# Side-chain swaps in a minibinder against a DUF4262 domain-containing protein

The target is a DUF4262 domain-containing protein from Mycobacteriaceae, possibly a single domain of it.

Target sequence: MSNPISPQDARRQVVDVSRQVVSDLGGEVAEATFGYKSCNDQGEAPFRGHGYLLLWMPGADRSREVSPDLVMERLRQHGWQTNPDFKSHGTTFTRDGVDVNVWVIPPPKPDDPPIAHLSVDVLGECRDTFDHRTDHTDRLSEDVRGDVTSG

Starting binder sequence: MLKIRRLLSLAPDGVSGSWEDVEGEVTLDELLELVREHARKHYPELKDPRVEPANAEPEKRPYVRINVESSDGQFAKYIVFLD

Predicted starting complex, target first:
Amino acid sequence: MSNPISPQDARRQVVDVSRQVVSDLGGEVAEATFGYKSCNDQGEAPFRGHGYLLLWMPGADRSREVSPDLVMERLRQHGWQTNPDFKSHGTTFTRDGVDVNVWVIPPPKPDDPPIAHLSVDVLGECRDTFDHRTDHTDRLSEDVRGDVTSG
Amino acid sequence: MLKIRRLLSLAPDGVSGSWEDVEGEVTLDELLELVREHARKHYPELKDPRVEPANAEPEKRPYVRINVESSDGQFAKYIVFLD
């Protein structure tokens, strides 16, 4: 059993890894949010930090899909470990006990607002034993764009 | 009521995604049910999925983010565009 961490440390864990993802991809952050998510389907403690990123890749055409293979190779080149069973799970990278899931977004239709090249989820360790239901912070979505870009 | 116009689904495999025209006015609960049914049909590998909204302030963005997450930690992602 891992020792519990505070909600503040759960946040720091996820924000720090989110910053590394942004830096290693060289991405422009269109959105970055943070919240606390229960580690079980009952909504109970323990909780984990859950980061969400929408990223534009540098130098890539925003009207076109980026190559999934090139994104994954860039992360591997920066030392991210990949999930070897790629076909049975989404693309997962791991660092310091934090899981990073990456989706490539298909290009929008011309009348849609542009959103991003990549959607990324950053999932912290299940070590936050505070019951976030008691103060409703389990429903919180915090804008952390400034935190993940300031390095 | 949310006036929706388009749905983006991102598959659990991390490389597949599609856009679909979906029009109507729905409550958030109705939208979550629509997404649950879409995921059940298109992503049957997600076992006993939980469907939950991922953004707290949809009025500040032209879309609603929704995650469909299985008990084993895999999930599909939905971005539903608002009119």

Every structure here, like every gain, loss or tie, is a computational estimate rather than a measurement.

## 1. D21N and A56I

The starting binder is the first reference. Its Asp21, on strand 2, forms a salt bridge with target Lys109, and its loop residue Ala56 rests against target Ser141. The mutant ranks about level and is set aside. Both new residues only graze those partners, suggesting that the bridge is dispensable.

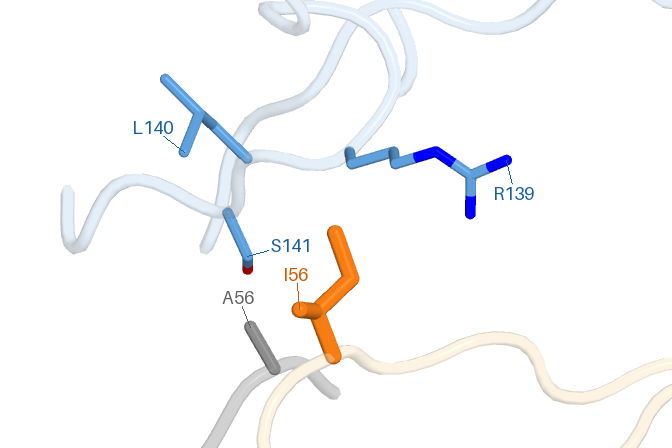
A56I near target Arg139, Leu140 and Ser141, with the old side chain gray, the new one orange and target residues blue. The close-ups each come from a single predicted structure, whose polar contacts are dashed; the description keeps to bonds found in a majority of the models.

## 2. A11Y and G14Q

In a binder loop, Ala11 hydrogen-bonds through its backbone to target Trp103, and Gly14 lightly brushes target Gly90 and Trp103. The predicted effect is neutral, and the reference stands. Binder Tyr11 keeps the bond, which needs no particular side chain, while Gln14 stays peripheral.

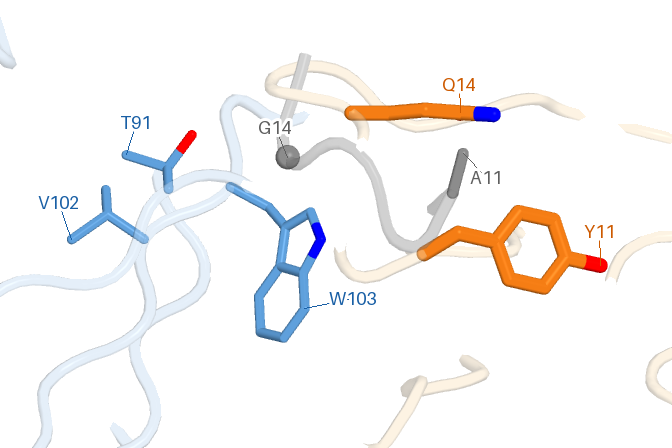
G14Q and A11Y beside target Thr91, Val102 and Trp103.

## 3. D13T

Binder loop residue Asp13 skims target His89 and Gly90. The mutant ties in the prediction and is not kept. The threonine hardly reaches target His89, so this side chain probably contributes little.

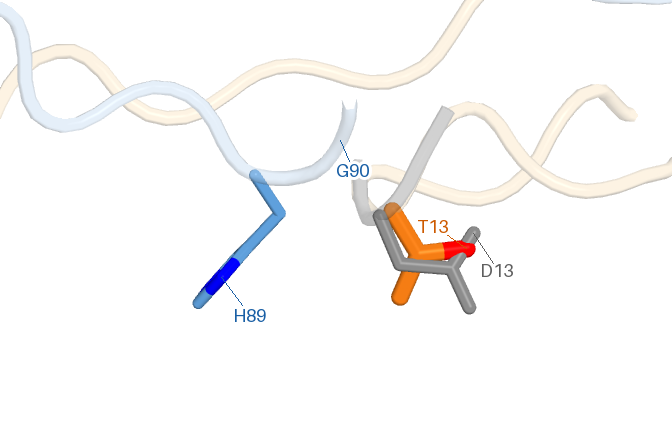
D13T with target His89 and Gly90.

## 4. R5K and W19Y

Binder Arg5, on strand 1, pairs with target Asp112. On strand 2, Trp19 lies against target Pro108 and hydrogen-bonds to the Pro107 backbone. The mutant comes out ahead in the prediction and becomes the reference.

The pose shifts. Binder Lys5 keeps the salt bridge and adds a bond to the target Asp111 backbone. Binder Tyr19 bonds to the backbone of target Pro106 and Pro107 and leans on Pro106 and Lys109. The smaller ring and its hydroxyl may suit this proline-rich loop, though either swap could be responsible.

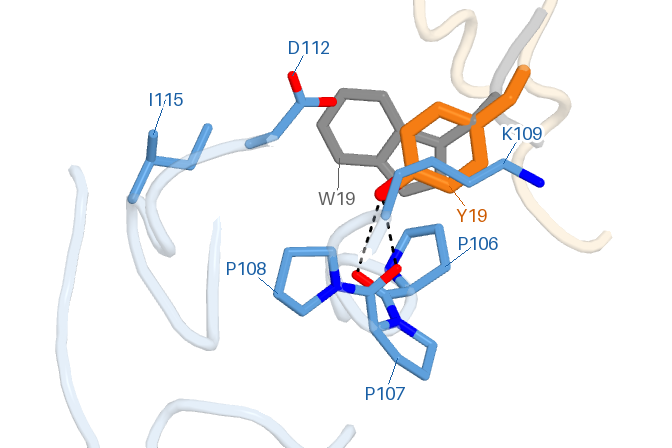
W19Y along target Pro106, Pro107, Pro108 and Lys109.

## 5. G17Y

Binder Gly17, on strand 2, has only faint contact with target His89 and Pro106. The swap brings a predicted gain and is carried forward. The tyrosine settles against both rings, plausibly covering surface that glycine leaves bare.

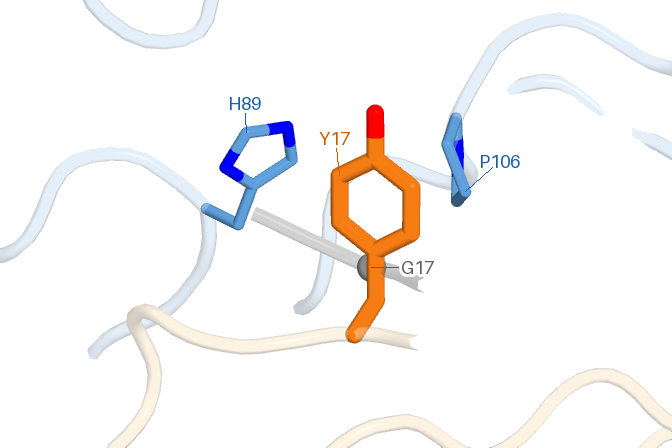
G17Y with target His89 and Pro106.

## 6. N67Q and K77Q

Binder Asn67, on strand 4, touches target Tyr52 and hydrogen-bonds to Asp121. Binder Lys77, on strand 5, bridges to that aspartate, bonds to target Asn101 and Ser119, and lies along Trp103. The ranking is essentially unchanged, as is the reference. Both glutamines hydrogen-bond to target Asp121, perhaps making up for the salt bridge.

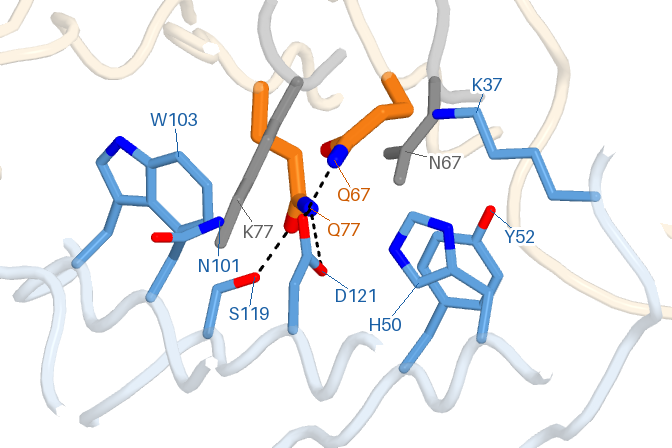
K77Q and N67Q among target Tyr52, Trp103, Ser119 and Asp121.

## 7. R50K

Binder Arg50, on strand 3, sits loosely by target Ser38, Asn40 and Asp41. The mutant scores alongside the reference and is dropped. Lysine keeps the charge and remains marginal, which likely explains the tie.

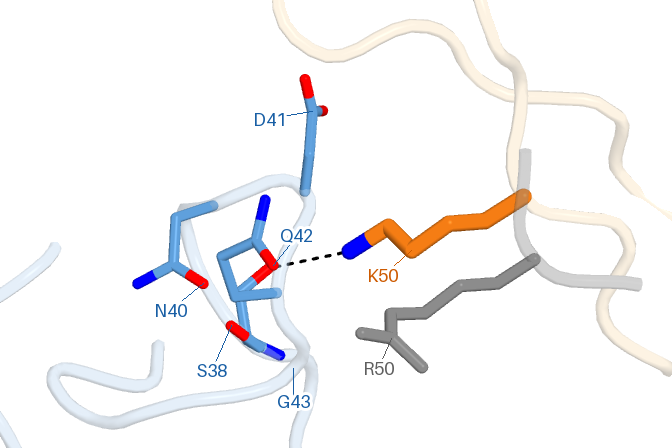
R50K near target Ser38, Asn40 and Asp41.

## 8. R61S and R65P

Binder Arg61, in a loop, and Arg65, on strand 4, both form salt bridges with target Glu31, and the latter also meets target Leu54. The predicted effect is negative, so the arginines stay. The serine finds no stable partner, and the proline contacts target Tyr52. Losing the charge pairing may be costly, as may placing proline in a strand.

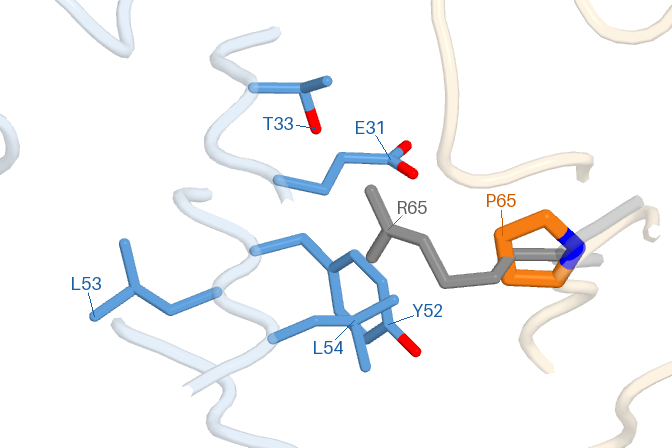
R65P with target Glu31, Tyr52 and Leu54.

## 9. D13P and V15M

In the binder's first loop, Asp13 now has no lasting contact, and Val15 grazes target Ser88, His89 and Trp103. This mutant ranks worse and is discarded. Neither new residue engages much, while hydrogen bonds from binder Asn67 to target Asp121 and binder Lys77 to target Asn101 disappear. The local contacts offer no clear cause.

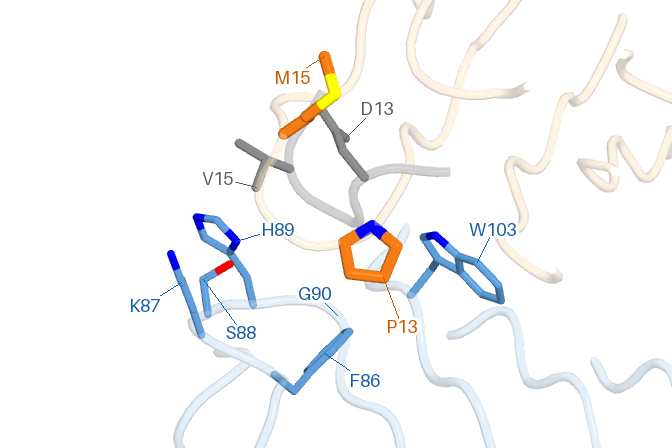
D13P and V15M near target Ser88, His89, Gly90 and Trp103.

## 10. L10Y

Binder Leu10, on strand 1, nestles against target Trp103 and Pro106. The predicted loss is large, and leucine stays. Tyrosine loses the tryptophan contact and only skims target Val104 and Pro106, probably because its longer, rigid side chain fits this hydrophobic spot poorly.

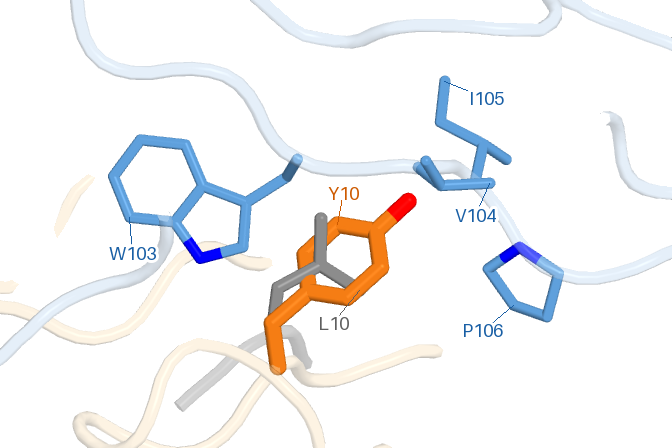
L10Y beside target Trp103, Val104, Ile105 and Pro106.

## 11. Y17A and N67R

Binder Tyr17 covers target His89 and Pro106, while binder Asn67 meets target Tyr52 and Asp121. The pair scores below the reference and is not adopted. Alanine retains only target Pro106, and arginine trades its predecessor's partners for target His50, forming no salt bridge with Asp121. Either change could account for the drop.

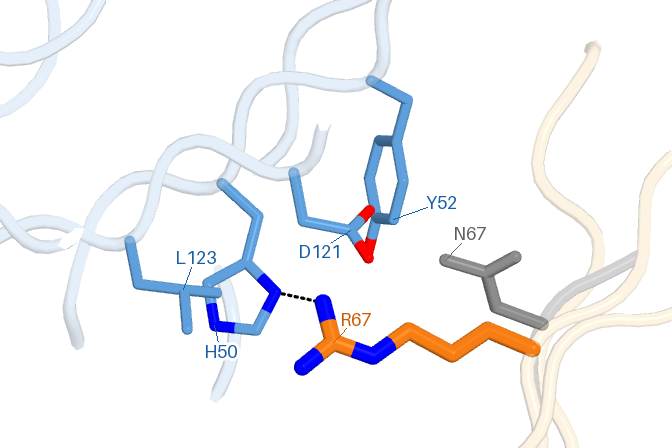
N67R among target His50, Tyr52, Asp121 and Leu123.

## 12. R65T and F75H

Binder Arg65 pairs with target Glu31, and binder Phe75, on strand 5, lies over target Asn101, Asp121 and Leu123. With no appreciable predicted change, the reference holds. The threonine hydrogen-bonds to target Tyr52, and the histidine bonds to target Ser88 and touches Trp103. These new contacts may offset the lost ones.

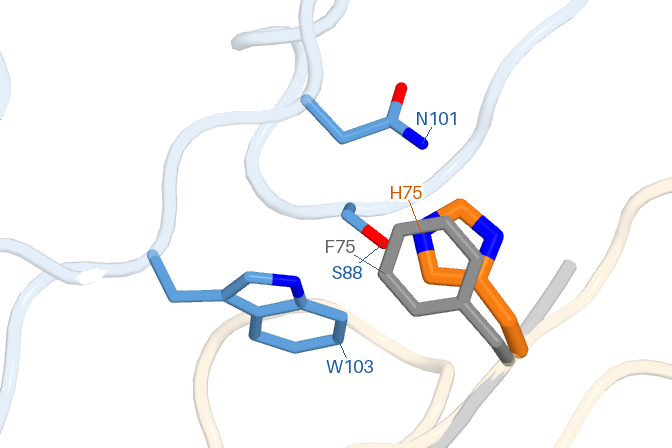
F75H near target Ser88, Asn101 and Trp103, with the old binder overlaid on the new pose.

## 13. L10I and Y19W

Binder Leu10 contacts target Trp103 and Pro106, while binder Tyr19 meets target Pro106 and Lys109 and bonds to the Pro107 backbone. The mutant comes out behind in the prediction and is dropped. Isoleucine keeps leucine's partners, but tryptophan moves toward target Pro108 and gives up the hydrogen bond. That bond may matter, though isoleucine's shape could too.

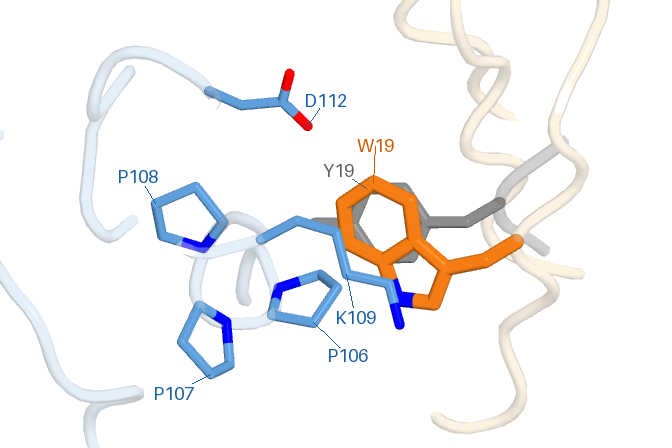
Y19W along target Pro106, Pro107, Pro108 and Lys109.

## 14. R6V

On strand 1, binder Arg6 forms salt bridges with target Asp111 and Asp112 and rests on Lys109. The swap has a negative predicted effect and is rejected. Valine keeps only the lysine contact. Although salt bridges appear elsewhere, this acidic pair seems to favor a long, positive side chain.

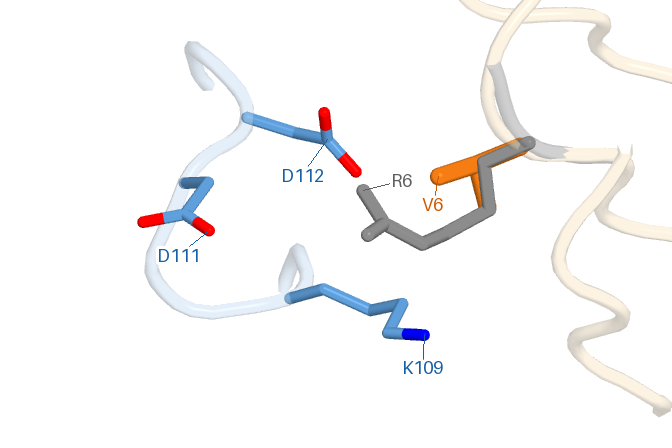
R6V with target Lys109, Asp111 and Asp112.

## 15. N67F and F81Y

Binder Asn67 touches target Tyr52 and bonds to Asp121, and binder Phe81, on strand 5, meets target Asp112, Pro113 and Ile115. The mutant scores above the reference and replaces it.

Binder Phe67 spreads over target His50, Tyr52 and Asp121. Binder Tyr81 lets go of target Ile115, while binder Ile79 picks up target Ile105. Broader aromatic packing on the target's sheet may outweigh the lost hydrogen bond, but the two swaps are not separated here.

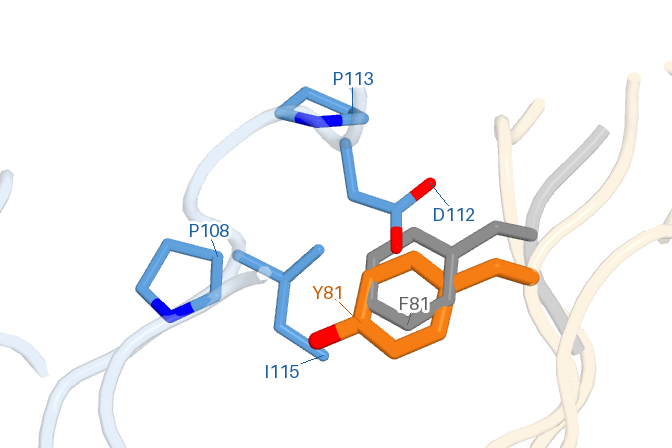
F81Y beside target Asp112, Pro113 and Ile115.

## 16. V15Y

Binder loop residue Val15 lies at the fringe of target Ser88, His89 and Trp103. The result is a predicted loss, so valine remains. Tyrosine presses against target Lys87 and Ser88, and its backbone bonds to the serine. These added contacts do not explain the drop.

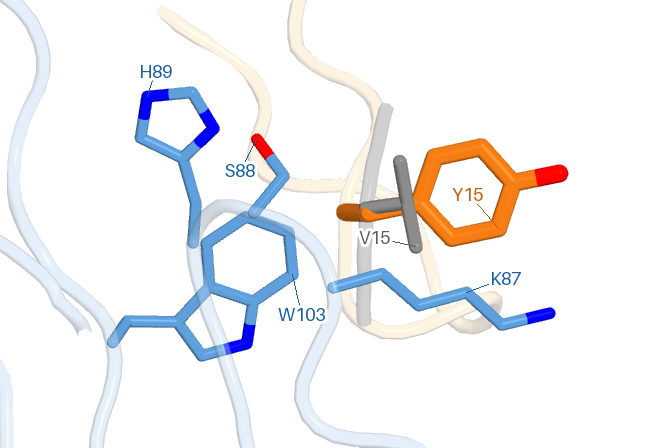
V15Y near target Lys87, Ser88, His89 and Trp103.

## 17. F67H

Binder Phe67 spans target His50, Tyr52 and Asp121. The mutant ranks worse, leaving the reference intact. Histidine keeps the aromatic neighbors but not the aspartate, and binder Gly14 loses its backbone bonds to target His89 and Gly90. A larger, less polar ring appears to suit this site.

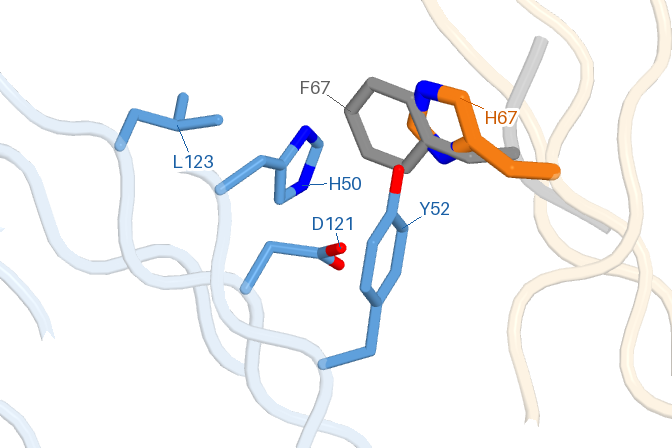
F67H among target His50, Tyr52, Asp121 and Leu123.

## 18. L10I

Binder Leu10 still sits against target Trp103 and Pro106. Alone, this swap scores below the reference and is not kept. Isoleucine now holds only the tryptophan, and binder Gly14 again loses its backbone bonds. Branching close to the backbone probably fits less well, despite similar hydrophobicity.

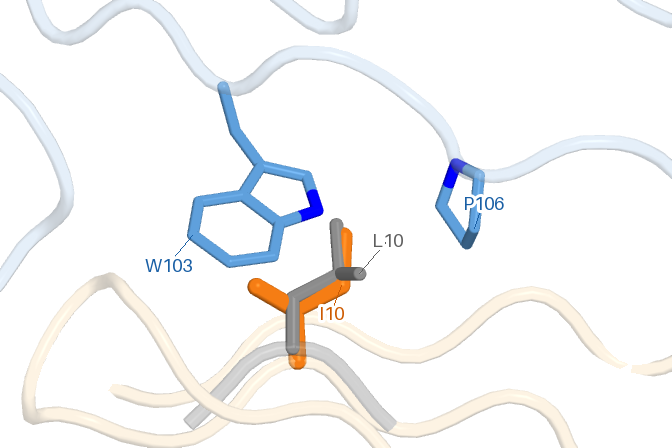
L10I with target Trp103 and Pro106.

## 19. Y17G and Y19W

Both binder tyrosines lean on target Pro106, and Tyr19 also touches target Lys109 and bonds to the Pro107 backbone. The mutant falls far behind in the prediction, and the reference is retained. Glycine leaves Pro106, while tryptophan keeps the packing without the hydrogen bond. Together these reversions likely loosen the modelled hold on the proline-rich loop.

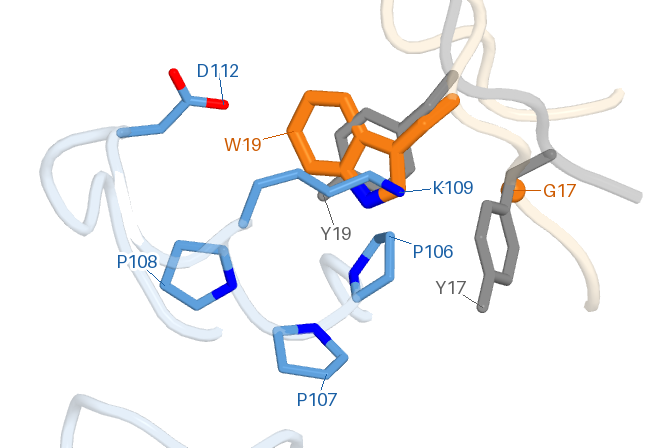
Y19W and Y17G along target Pro106, Pro107, Pro108 and Lys109.

## The resulting design

The best design is mutant 15, which carries R5K, G17Y, W19Y, N67F and F81Y. It ranks far better than the start, and its interface is predicted with confidence.

Final sequence: MLKIKRLLSLAPDGVSYSYEDVEGEVTLDELLELVREHARKHYPELKDPRVEPANAEPEKRPYVRIFVESSDGQFAKYIVYLD

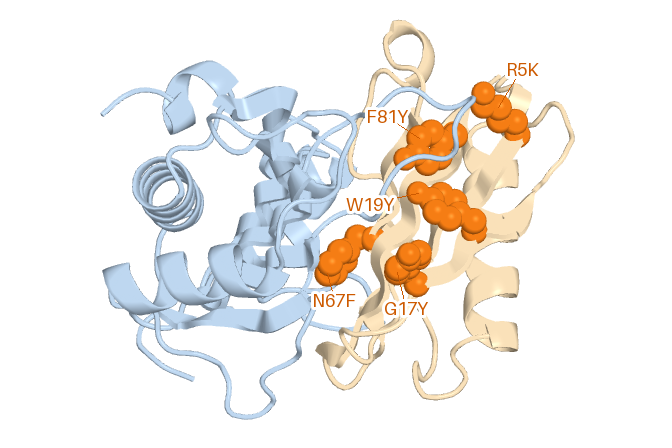
The whole final complex, with the target pale blue, the binder pale orange and side chains that differ from the start as orange spheres.

## What this target wants from a binder

Around target Trp103 and the proline-rich loop, the predictions favor a close fit: leucine at binder position 10, tyrosine at 17, and probably a hydrogen-bonding tyrosine at 19, which is only ever changed alongside another swap. Facing target Asp111 and Asp112, they favor positive charge, supplied by binder Lys5 and, with more direct evidence, Arg6.

On the target's sheet, they favor phenylalanine at binder position 67 against target His50 and Tyr52, and seemingly a positive partner for target Glu31, such as binder Arg61. Binder Lys77 supplies polar contacts to target Ser119 and Asp121, although glutamine is tolerated there in a double swap.

The predictions argue against tyrosine or isoleucine at binder position 10, valine at 6, histidine at 67, tyrosine at 15, and removal of the ring at 17. Swaps at lightly engaged positions such as 13, 14 and 50 bring no predicted gain.